# Fitting an antibody to a DnaA C-terminal domain

How does an antibody grip a surface where charged and greasy side chains sit side by side? This site, on a chromosomal replication initiator DnaA C-terminal domain-containing protein, mixes arginine and glutamate with tyrosine, isoleucine and methionine across helices and a short loop. Covering nonpolar surface is generally favorable, but a charge stripped of its water needs a partner.

Target sequence: MKGNIFEAYANAVAKQFHLELDDIFNKNKRRDLVDARQMLYYLCMERPIRVSYIQRFMSEHGCEVFHSTIIHGYKKAKKMVEEDEDYKAIVNTIELQNLKV

Starting antibody Fv: VH: EVQLVQSGAEVKKPGASVKVSCKASGYTFTDDAIHWVRQAPGQGLEWIGGILVVADTTKYRQKFQGRVTMTADTSTSTVYMELSSLRSEDTAVYYCAREEYDYDSRLSGYLESVWGQGTLVTVSS VL: DVQVTQSPSSLSASVGDRVTITCRSSQSLLQENPNNDLSWYLHKPGKAPQLLIYEASNRASGVPDRFSGSGSGTDFTLTISSLQPEDFATYYCMQQLLRRLTFGQGTKVEIK

The predicted pose of the binder on its target:
């Protein structure tokens, strides 16, 4: 499936966080991985993509997450995007890249 | 069966506020958004804003920013839209509508966008 | 905000005619994503709007085959292949972009 927005966001987040794509889907509690997944949830929910679909897409990558984990990650990332200029810049960069043809 | 049932018609004076309710039944509040759309007499449909209930986040059309507030009460499955500083131009029928993107529905049933019955708000001196 | 313009603003037609309505968006989000978050609604006075087409080309449940939608990017079309008496109504396209919705101004389809 080309042009899957979830996959485009996952790749862009991995790039911005200096991670490999597969690291996004590794459930360990390393702070950079947690932060990257929360940014991914933020971008998806703002698109919008339903939480149930985000959960399914994560599961397709071998990462089982609870619905509540996605919602809490979204809220945390939303707060960071509102308060932290580095997070704002990451979101702007990703959205400009994904808005291009 | 999914239904959205809105509160009854309101008559208000300019400068007042109105709060319209939209009660959902036939489903648990999901991760879909609830939107508010109005139609003034002789005019087209106009989006006011929307709320993503599970995350309690809102988006408003720019012209309503500062005058509109949307909230949800999950214990009663009800969304509210409050519009303040009313003017005669705000006379309209106000609809709530559920947005659901159900591209998995081919497996289990499918819901289209669901609309409330409309609430007439009349603003007159 | 995205602007969405419909054409024509009104038209007169007879039962059995083919009717075409267009919708143009000021911005395509595009891409790659075939994410044609454009839908078409039928609206009759005193009733809530009725969804006809979602994602540019998918008929909603219960909508007759005579309604079809096409287009992508910025340019979209609703076609009614053979107009029926119940189809005289106002039609709206609607685009969603990052949780914000924009309706076109509407196209009134009237009996000739």
């Amino acid at each position: 499936m080309k042009g899957n927005i979830f996959e485009a966001y996952a790749n862009a987040v991995a790039k911005q966080f200096h991670l490999e794509l597969d690291d996004i889907f590794n459930k360990n509690k390393r702070r950079d991985l947690v932060d990257a997944r929360q940014m991914l949830y933020y971008l998806c929910m703002e698109r919008p993509i339903r939480v149930s679909y985000i959960q399914r897409f994560m599961s397709e990558h071998g990462c089982e997450v609870f619905h509540s984990t996605i919602i809490h990650g979204y809220k945390k990332a939303k707060k960071m995007v509102e308060e932290d200029e580095d997070y704002k810049a990451i979101v702007n960069t990703i959205e400009l890249q994904n808005l291009k043809v | 069966e999914v239904q959205l049932v809105q509160s009854g018609a309101e008559v208000k004076k300019p400068g007042a506020s109105v709060k319209v309710s939209c009660k959902a039944s036939g489903y648990t509040f999901t991760d879909d958004a609830i939107h508010w759309v109005r139609q003034a007499p002789g005019q087209g449909l106009e989006w006011i804003g929307g709320i993503l209930v599970v995350a309690d986040t809102t988006k408003y059309r720019q012209k309503f920013q500062g005058r509109v507030t949307m909230t949800a009460d999950t214990s009663t499955s009800t969304v509210y839209m409050e519009l303040s500083s009313l003017r005669s131009e705000d006379t309209a029928v106000y609809y709530c509508a559920r947005e659901e993107y159900d591209y998995d529905s081919r497996l289990s049933g499918y819901l289209e966008s669901v609309w409330g019955q409309g609430t007439l708000v009349t603003v007159s001196s | 905000d995205v602007q969405v313009t419909q054409s024509p603003s009104s038209l007169s037609a007879s039962v059995g005619d083919r009717v075409t309505i267009t919708c143009r968006s000021s911005q395509s989000l595009l891409q790659e994503n075939p994410n044609n978050d454009l839908s078409w609604y039928l609206h009759k006075p005193g009733k809530a709007p009725q969804l006809l087409i979602y994602e540019a080309s998918n008929r909603a449940s219960g909508v007759p085959d005579r309604f079809s939608g096409s287009g992508s990017g910025t340019d979209f079309t609703l076609t009614i292949s053979s107009l029926q008496p119940e189809d005289f109504a106002t039609y709206y396209c609607m685009q969603q972009l990052l949780r914000r919705l924009t309706f076109g101004q509407g196209t009134k389809v009237e009996i000739k």

Every structure here is computed, and every effect comes from a model's assessment of the interface rather than from measurement. Antibody residues are marked HC (heavy chain) or LC (light chain), and unmarked residues belong to the target. Numbering is sequential along each chain. Each variant is built on and compared with the parent, the best design so far.

## 1. HC E99→D

Q: True or false: HC E99→D would cost the antibody some binding.

A: False; it is predicted to gain binding, and becomes the parent. The glutamate in CDR-H3 has no stable partner, while the shorter aspartate grazes P48. The pose shifts, removing the hydrogen bonds from HC D31 to the V51 and S52 backbone and the salt bridge from HC E100 to R50. These contacts do not explain the gain.

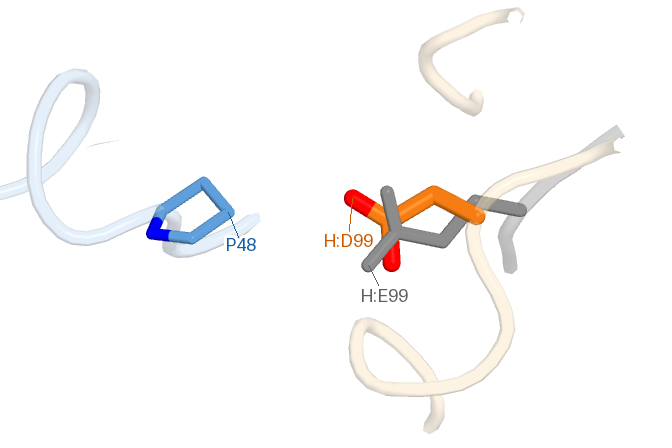
HC E99→D beside P48, with the old side chain gray, the new one orange and the target blue. Throughout, dashed lines are the polar contacts of just the one model drawn; the text goes by what most predictions agree on, which may be fewer bonds.

## 2. HC A55→W

Q: Does HC A55→W undermine what the parent already does well?

A: Yes, predicted binding falls sharply. The alanine's methyl group, in CDR-H2, rests against Y74. With tryptophan the complex cannot be modelled reliably, so its contacts are unknown. A reasonable inference is that the indole ring needs more room than this spot offers.

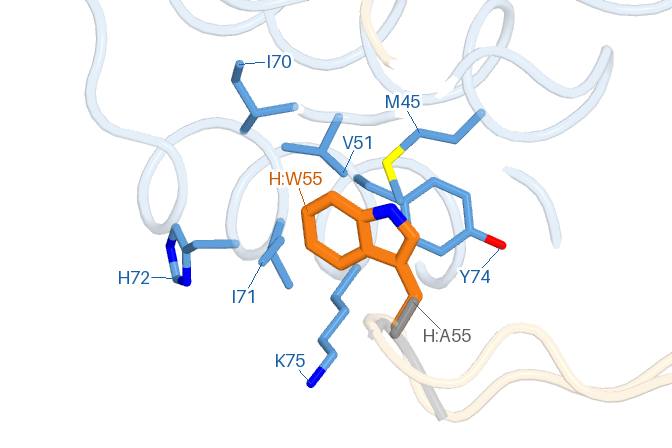
HC A55→W laid onto the parent's pose, near M45, I71, Y74 and K75.

## 3. HC V54→W + LC Q31→T

Q: Does the HC V54→W + LC Q31→T variant bind less well than the parent?

A: Yes, far less well in the prediction. HC V54 touches I71, while tryptophan also reaches M45, Y74 and K75. LC Q31 brushes N98, and its replacement hydrogen-bonds to R47. However, the antibody shifts, and HC D104 loses its hold on Y53 and its salt bridge with R56. Local gains may come at the expense of fit elsewhere, though neither mutation can be blamed alone.

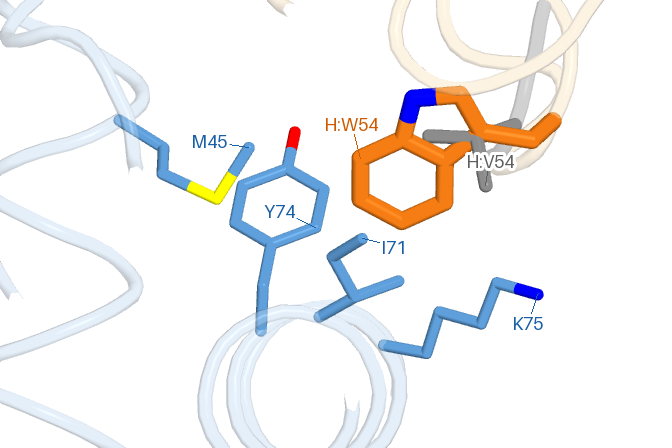
HC V54→W among M45, I71, Y74 and K75, with the parent laid onto the new pose.

## 4. HC D31→S + LC Q31→D

Q: How does HC D31→S + LC Q31→D change affinity?

A: It is expected to lower it greatly. In the parent, HC D31 lightly contacts R50, as LC Q31 does N98. The variant removes a negative charge near the arginine and adds one to CDR-L1. It yields no dependable pose, so the cause remains open.

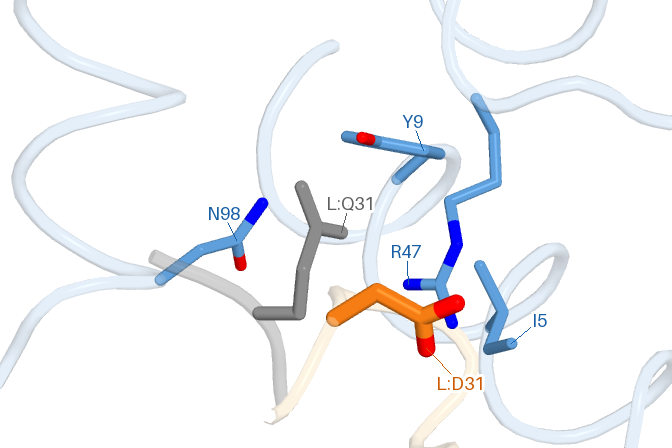
LC Q31→D laid onto the parent's pose, near I5, Y9, R47 and N98.

## 5. HC Y101→D

Q: True or false: HC Y101→D would cost the antibody some binding.

A: True, and the predicted loss is large. The tyrosine only skims K2. Aspartate lies against R50 and V51 and hydrogen-bonds with V51, S52 and H67, but the antibody now sits in a different pose. The added charge may draw CDR-H3 into an arrangement that suits the rest of the interface poorly.

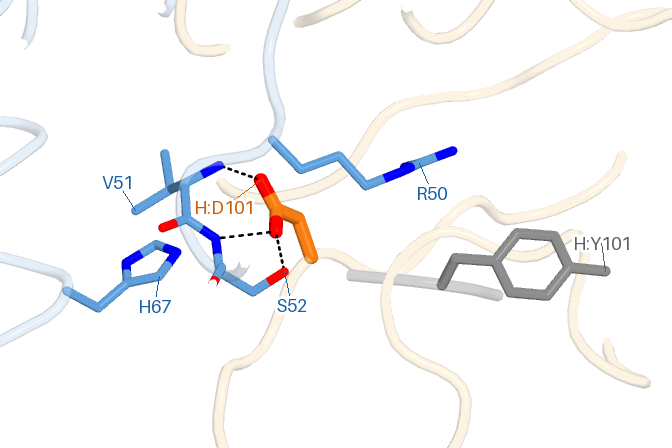
HC Y101→D near R50, V51, S52 and H67, with the parent laid onto the new pose.

## 6. HC T57→S + LC E32→I

Q: Does HC T57→S + LC E32→I undermine the parent's strengths?

A: No, it builds on them in the model, and both mutations carry forward. HC S57 keeps threonine's hydrogen bond and packing with Y74 but lets go of K78. Where LC E32 grazes N4, I5, A8 and N98, isoleucine settles against A8 and Y9, a helix face that plausibly prefers a nonpolar partner.

As the pose shifts, HC E100 regains R50, HC Y101 meets P48, and HC D102 replaces HC D104 in hydrogen-bonding to Y53. The credit belongs to the pair.

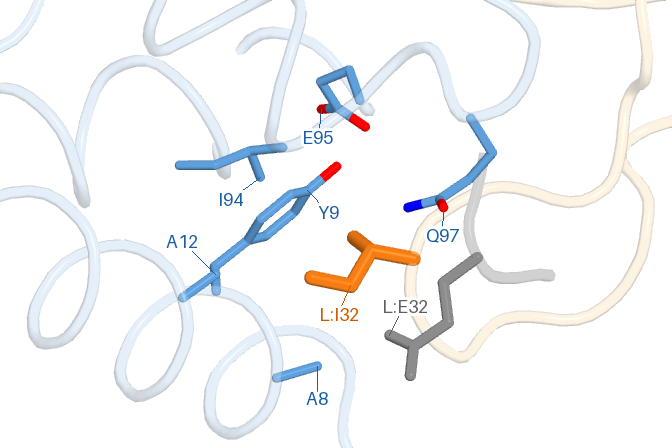
LC E32→I near A8, Y9, A12 and I94, with the parent laid onto the new pose.

## 7. HC L52→V + HC K59→Q

Q: Does the HC L52→V + HC K59→Q variant bind less well than the parent?

A: Yes, its computed binding is much weaker. HC L52 leans on M45, which the shorter valine scarcely reaches. HC K59 forms a salt bridge with E46, which neutral glutamine merely brushes. Either loss could matter, and the pose moves too.

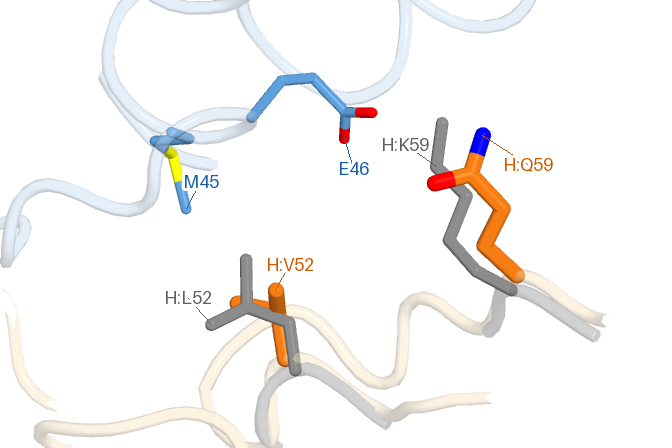
HC L52→V + HC K59→Q beside M45 and E46.

## 8. HC A55→W + HC Y103→I

Q: How does HC A55→W + HC Y103→I change affinity?

A: Predicted affinity drops steeply. In the parent, HC A55 meets Y74 and HC Y103 lies against I5, R47 and I49. The variant cannot be placed with confidence. Since this tryptophan is damaging alone in variant 2, it may suffice here, and we learn little about the isoleucine.

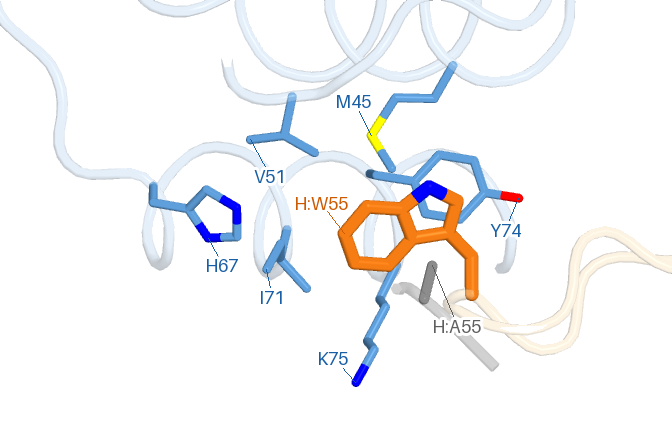
HC A55→W near M45, V51, H67, I71, Y74 and K75.

## 9. LC P34→Q + LC R99→L

Q: True or false: LC P34→Q + LC R99→L would cost some binding.

A: True, the model has it losing binding. LC position 34 has no lasting contact either way. LC R99 lies along E46 and P48, salt-bridging E46 and hydrogen-bonding to Y74. Leucine keeps the packing and has a backbone hydrogen bond with E46, but its side chain cannot make polar links.

That may explain the decline, although the mutations are not separated. The shifted pose also adds some HC packing while breaking the bond from HC D102 to Y53.

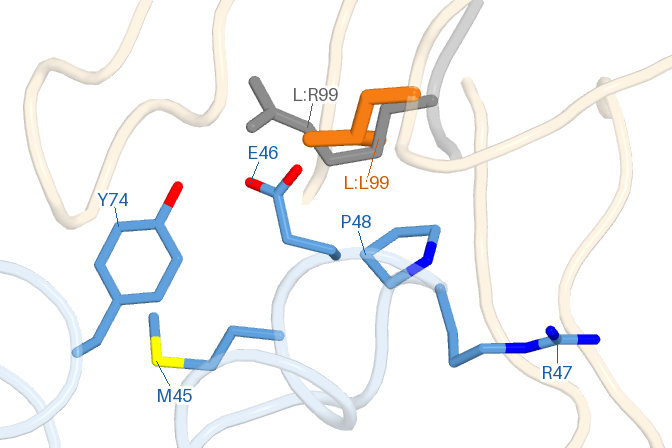
LC R99→L near M45, E46, R47, P48 and Y74.

## 10. HC Y101→S + LC P34→Q

Q: Does HC Y101→S + LC P34→Q undermine what the parent does well?

A: No, predicted binding improves, and this becomes the parent. HC Y101 rests on P48, whereas serine sits against R50. LC position 34 still has no steady partner. In the adjusted pose HC D99 meets P48 and LC L97 meets L96, while HC E100 loses its salt bridge with R50 and HC D102 its hydrogen bond to Y53. Both mutations could alter how the loops settle, and neither is tested alone.

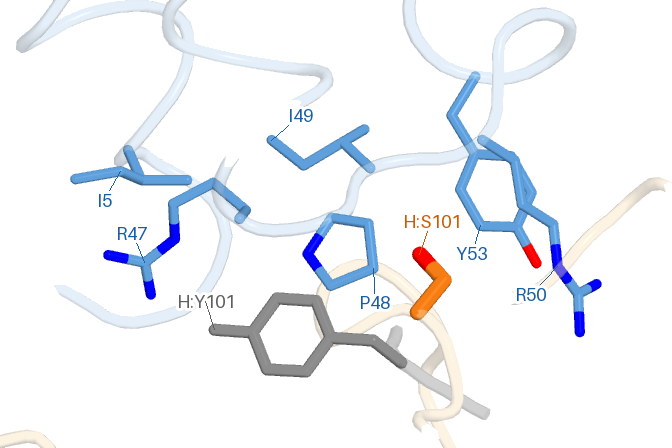
HC Y101→S near R47, P48, I49, R50 and Y53.

## 11. HC S101→E + LC L97→N

Q: Does the HC S101→E + LC L97→N variant bind less well than the parent?

A: Yes, less well as modelled. Glutamate contacts P48 instead of serine's R50, and asparagine gives up leucine's nonpolar contact with L96. The shifted pose adds polar links from HC D31 to S52, HC D102 to Y53 and HC D104 to R56, apparently without compensating. The result echoes the acid in variant 5, but the lost leucine could equally be responsible.

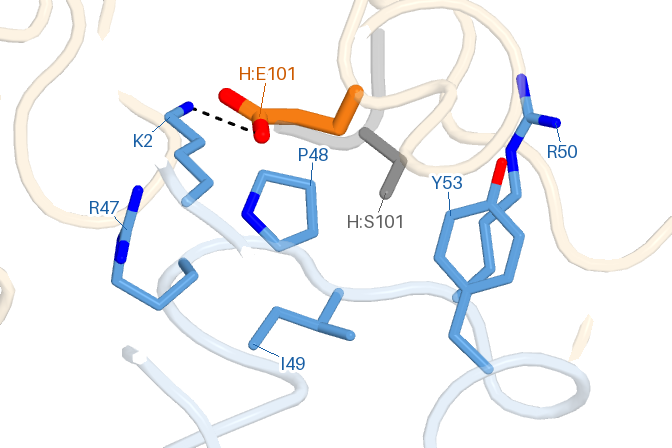
HC S101→E near K2, P48, R50 and Y53.

## 12. HC S101→T + HC R106→W

Q: How does HC S101→T + HC R106→W change affinity?

A: It is expected to leave it about unchanged, so the parent stays. Threonine trades serine's packing against R50 for glancing contacts with P48, I49, R50 and Y53. HC R106 has no stable partner, whereas tryptophan reaches N4 and F57, and LC N35 also meets K2. The changes may offset each other, or each may matter little.

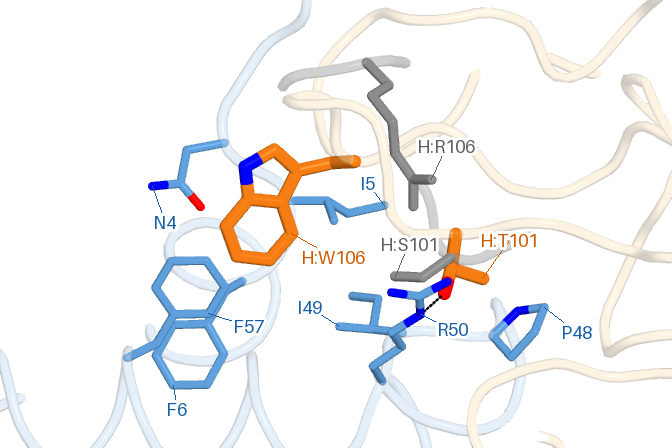
HC S101→T + HC R106→W near N4, P48, R50 and F57, with the parent laid onto the new pose.

## 13. HC A33→V + HC S108→L

Q: True or false: HC A33→V + HC S108→L would cost some binding.

A: False; predicted binding is retained, though the pair is not adopted. Neither original residue engages the target consistently. Valine now reaches P48, while leucine finds no partner. A shift brings HC L52 against Y74 and LC N35 against K2, yet the extra packing yields no clear benefit.

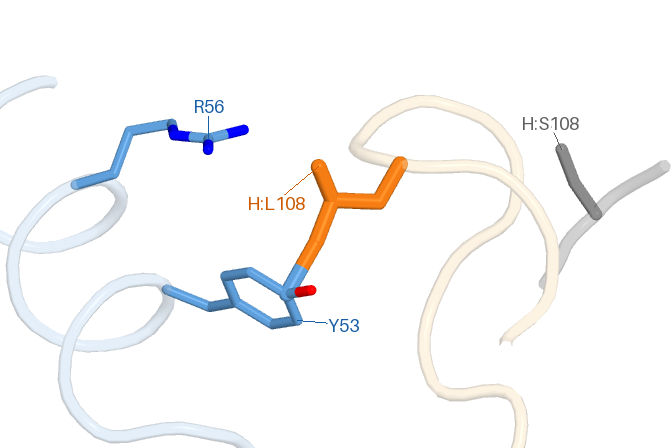
HC S108→L with Y53 and R56, the parent laid onto the new pose.

## 14. HC S101→Y + LC N33→G

Q: Does HC S101→Y + LC N33→G undermine the parent's strengths?

A: No, it keeps pace in the prediction, without replacing the parent. Tyrosine keeps serine's R50 contact and adds K2 and Y53, while glycine loosens asparagine's contact with I5. CDR-L1 rearranges its bonds around R47, and HC D99 and LC L97 lose their packing against P48 and L96. Serine at HC 101 therefore seems dispensable, at least alongside this glycine.

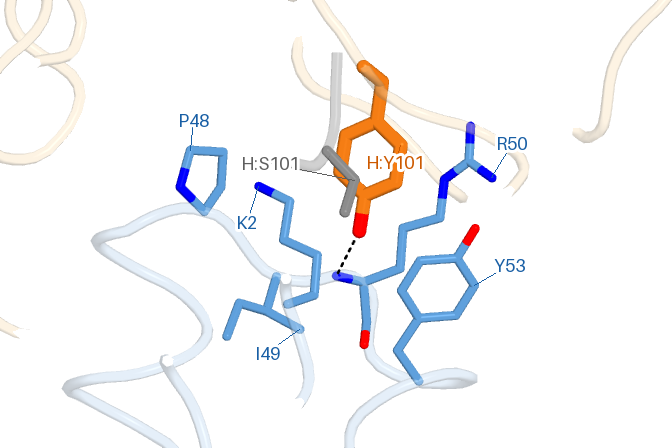
HC S101→Y near K2, P48, I49, R50 and Y53.

## 15. LC L98→F

Q: Does the LC L98→F variant bind less well than the parent?

A: No, it is predicted to bind about as well, and leucine stays. Leucine lies against E46 and V91. Phenylalanine meets R47 and E95 instead, and the shift parts LC L97 from L96. This looks like an even exchange of packing.

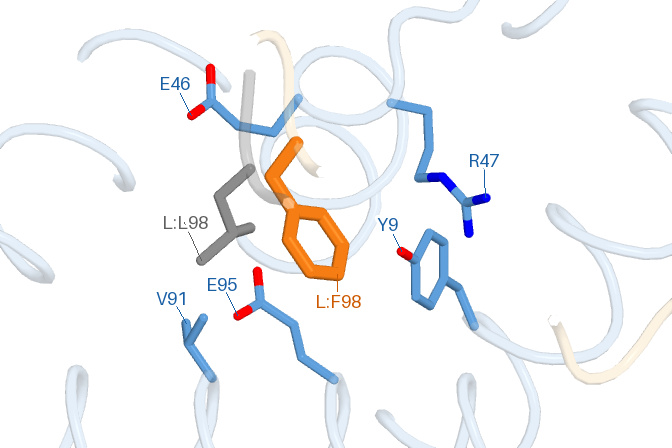
LC L98→F near Y9, E46, R47, V91 and E95.

## 16. HC L52→S + HC D104→I

Q: How does HC L52→S + HC D104→I change affinity?

A: It lowers computed affinity greatly. Isoleucine sits against Y53, which aspartate only skims, and CDR-L1 gains contacts with K2 and G3. But serine abandons leucine's contact with M45, and both HC S57 and LC R99 lose their hydrogen bonds to Y74. Together with variant 7, this suggests that HC L52 supports the patch around M45 and Y74, although neither variant isolates it.

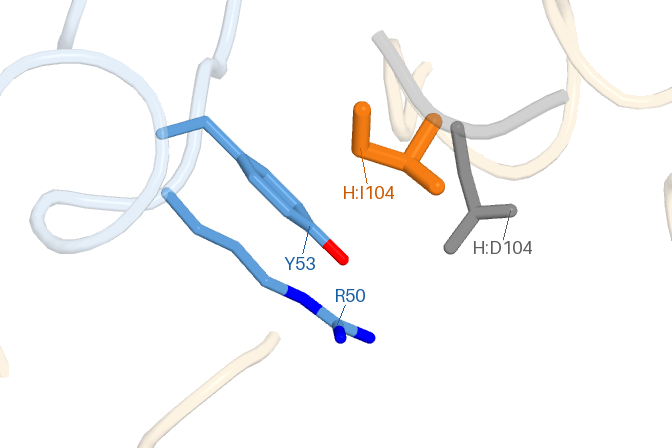
HC D104→I beside R50 and Y53.

## 17. HC T58→P + HC E112→N

Q: True or false: HC T58→P + HC E112→N would cost some binding.

A: False; modelled binding holds about level, and the parent is kept. Neither position steadily contacts the target before or after, which may explain the tolerance. Elsewhere HC Y103 gains contact with R56 and HC S108 with P48, to no evident advantage.

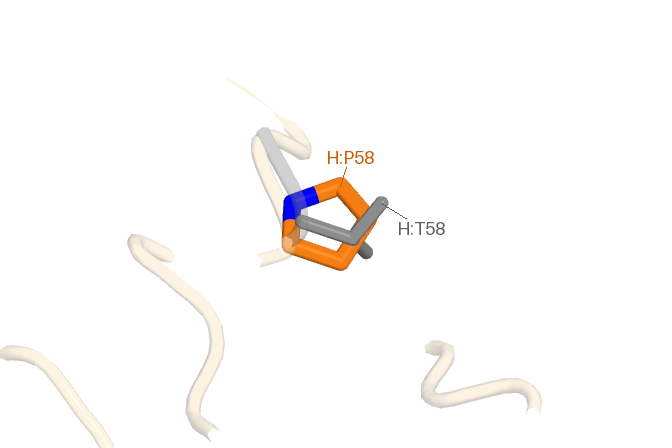
HC T58→P, with no target residue close enough to draw.

## 18. LC Q31→H

Q: Does LC Q31→H undermine what the parent does well?

A: No, it is predicted to keep pace, and glutamine stays. Both residues hydrogen-bond to R47. An amide oxygen and an imidazole nitrogen can each accept a hydrogen bond from arginine, so they plausibly do the same job.

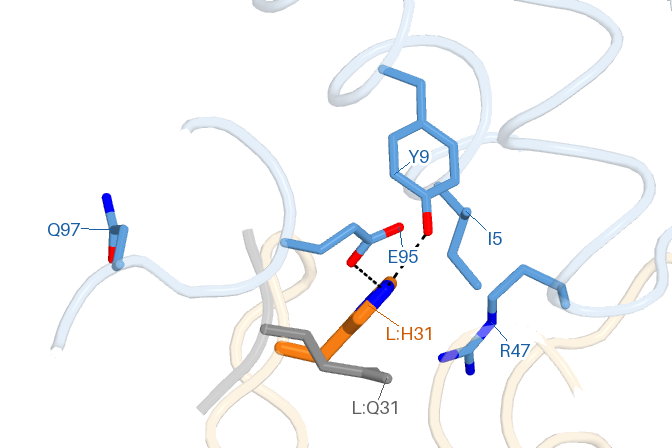
LC Q31→H near I5, Y9, R47, E95 and Q97.

## The best design

Variant 10 is the overall best, with predicted binding far better than that of the starting antibody. It carries HC T57→S + HC E99→D + HC Y101→S + LC E32→I + LC P34→Q, and its interface is modelled with confidence.

Final sequence: VH: EVQLVQSGAEVKKPGASVKVSCKASGYTFTDDAIHWVRQAPGQGLEWIGGILVVADSTKYRQKFQGRVTMTADTSTSTVYMELSSLRSEDTAVYYCARDESDYDSRLSGYLESVWGQGTLVTVSS VL: DVQVTQSPSSLSASVGDRVTITCRSSQSLLQINQNNDLSWYLHKPGKAPQLLIYEASNRASGVPDRFSGSGSGTDFTLTISSLQPEDFATYYCMQQLLRRLTFGQGTKVEIK

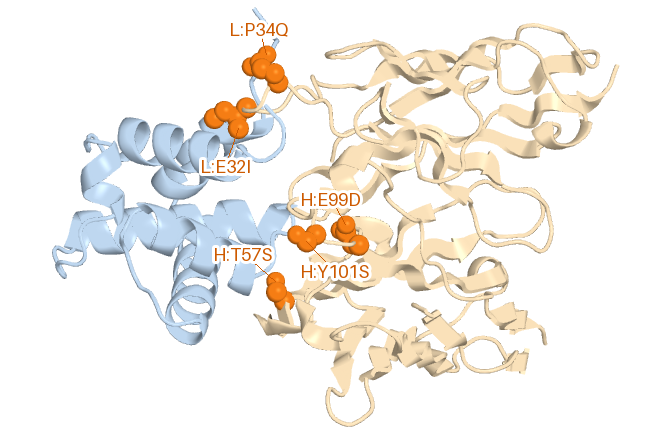
The final complex, with the target pale blue, the antibody pale orange and side chains that differ from the start as orange spheres.

## What this target wants

The predictions favor matched charges near the target's short loop: acidic HC D31 and HC D32 facing R50, and basic HC K59 and LC R99 facing E46. For hydrogen bonding, R47 accepts glutamine or histidine at LC 31, while Y74 pairs with HC S57 and LC R99.

Around these, they favor nonpolar side chains of fitting size: HC L52 on M45, HC V54 on I71, a small HC A55 on Y74, LC I32 on A8 and Y9, and LC L97 on L96. LC 98 takes leucine or phenylalanine. In CDR-H3, aspartate is preferred to glutamate at HC 99, and HC 101 accommodates uncharged serine, threonine or tyrosine in the combinations tried.

The clearest things to avoid are tryptophan at HC 55 and aspartate at HC 101. Paired mutations also caution, less directly, against enlarging HC V54, shrinking HC L52 or removing the positive charges facing E46. Added contacts alone are a poor guide, since several variants gain them with no rise in predicted binding.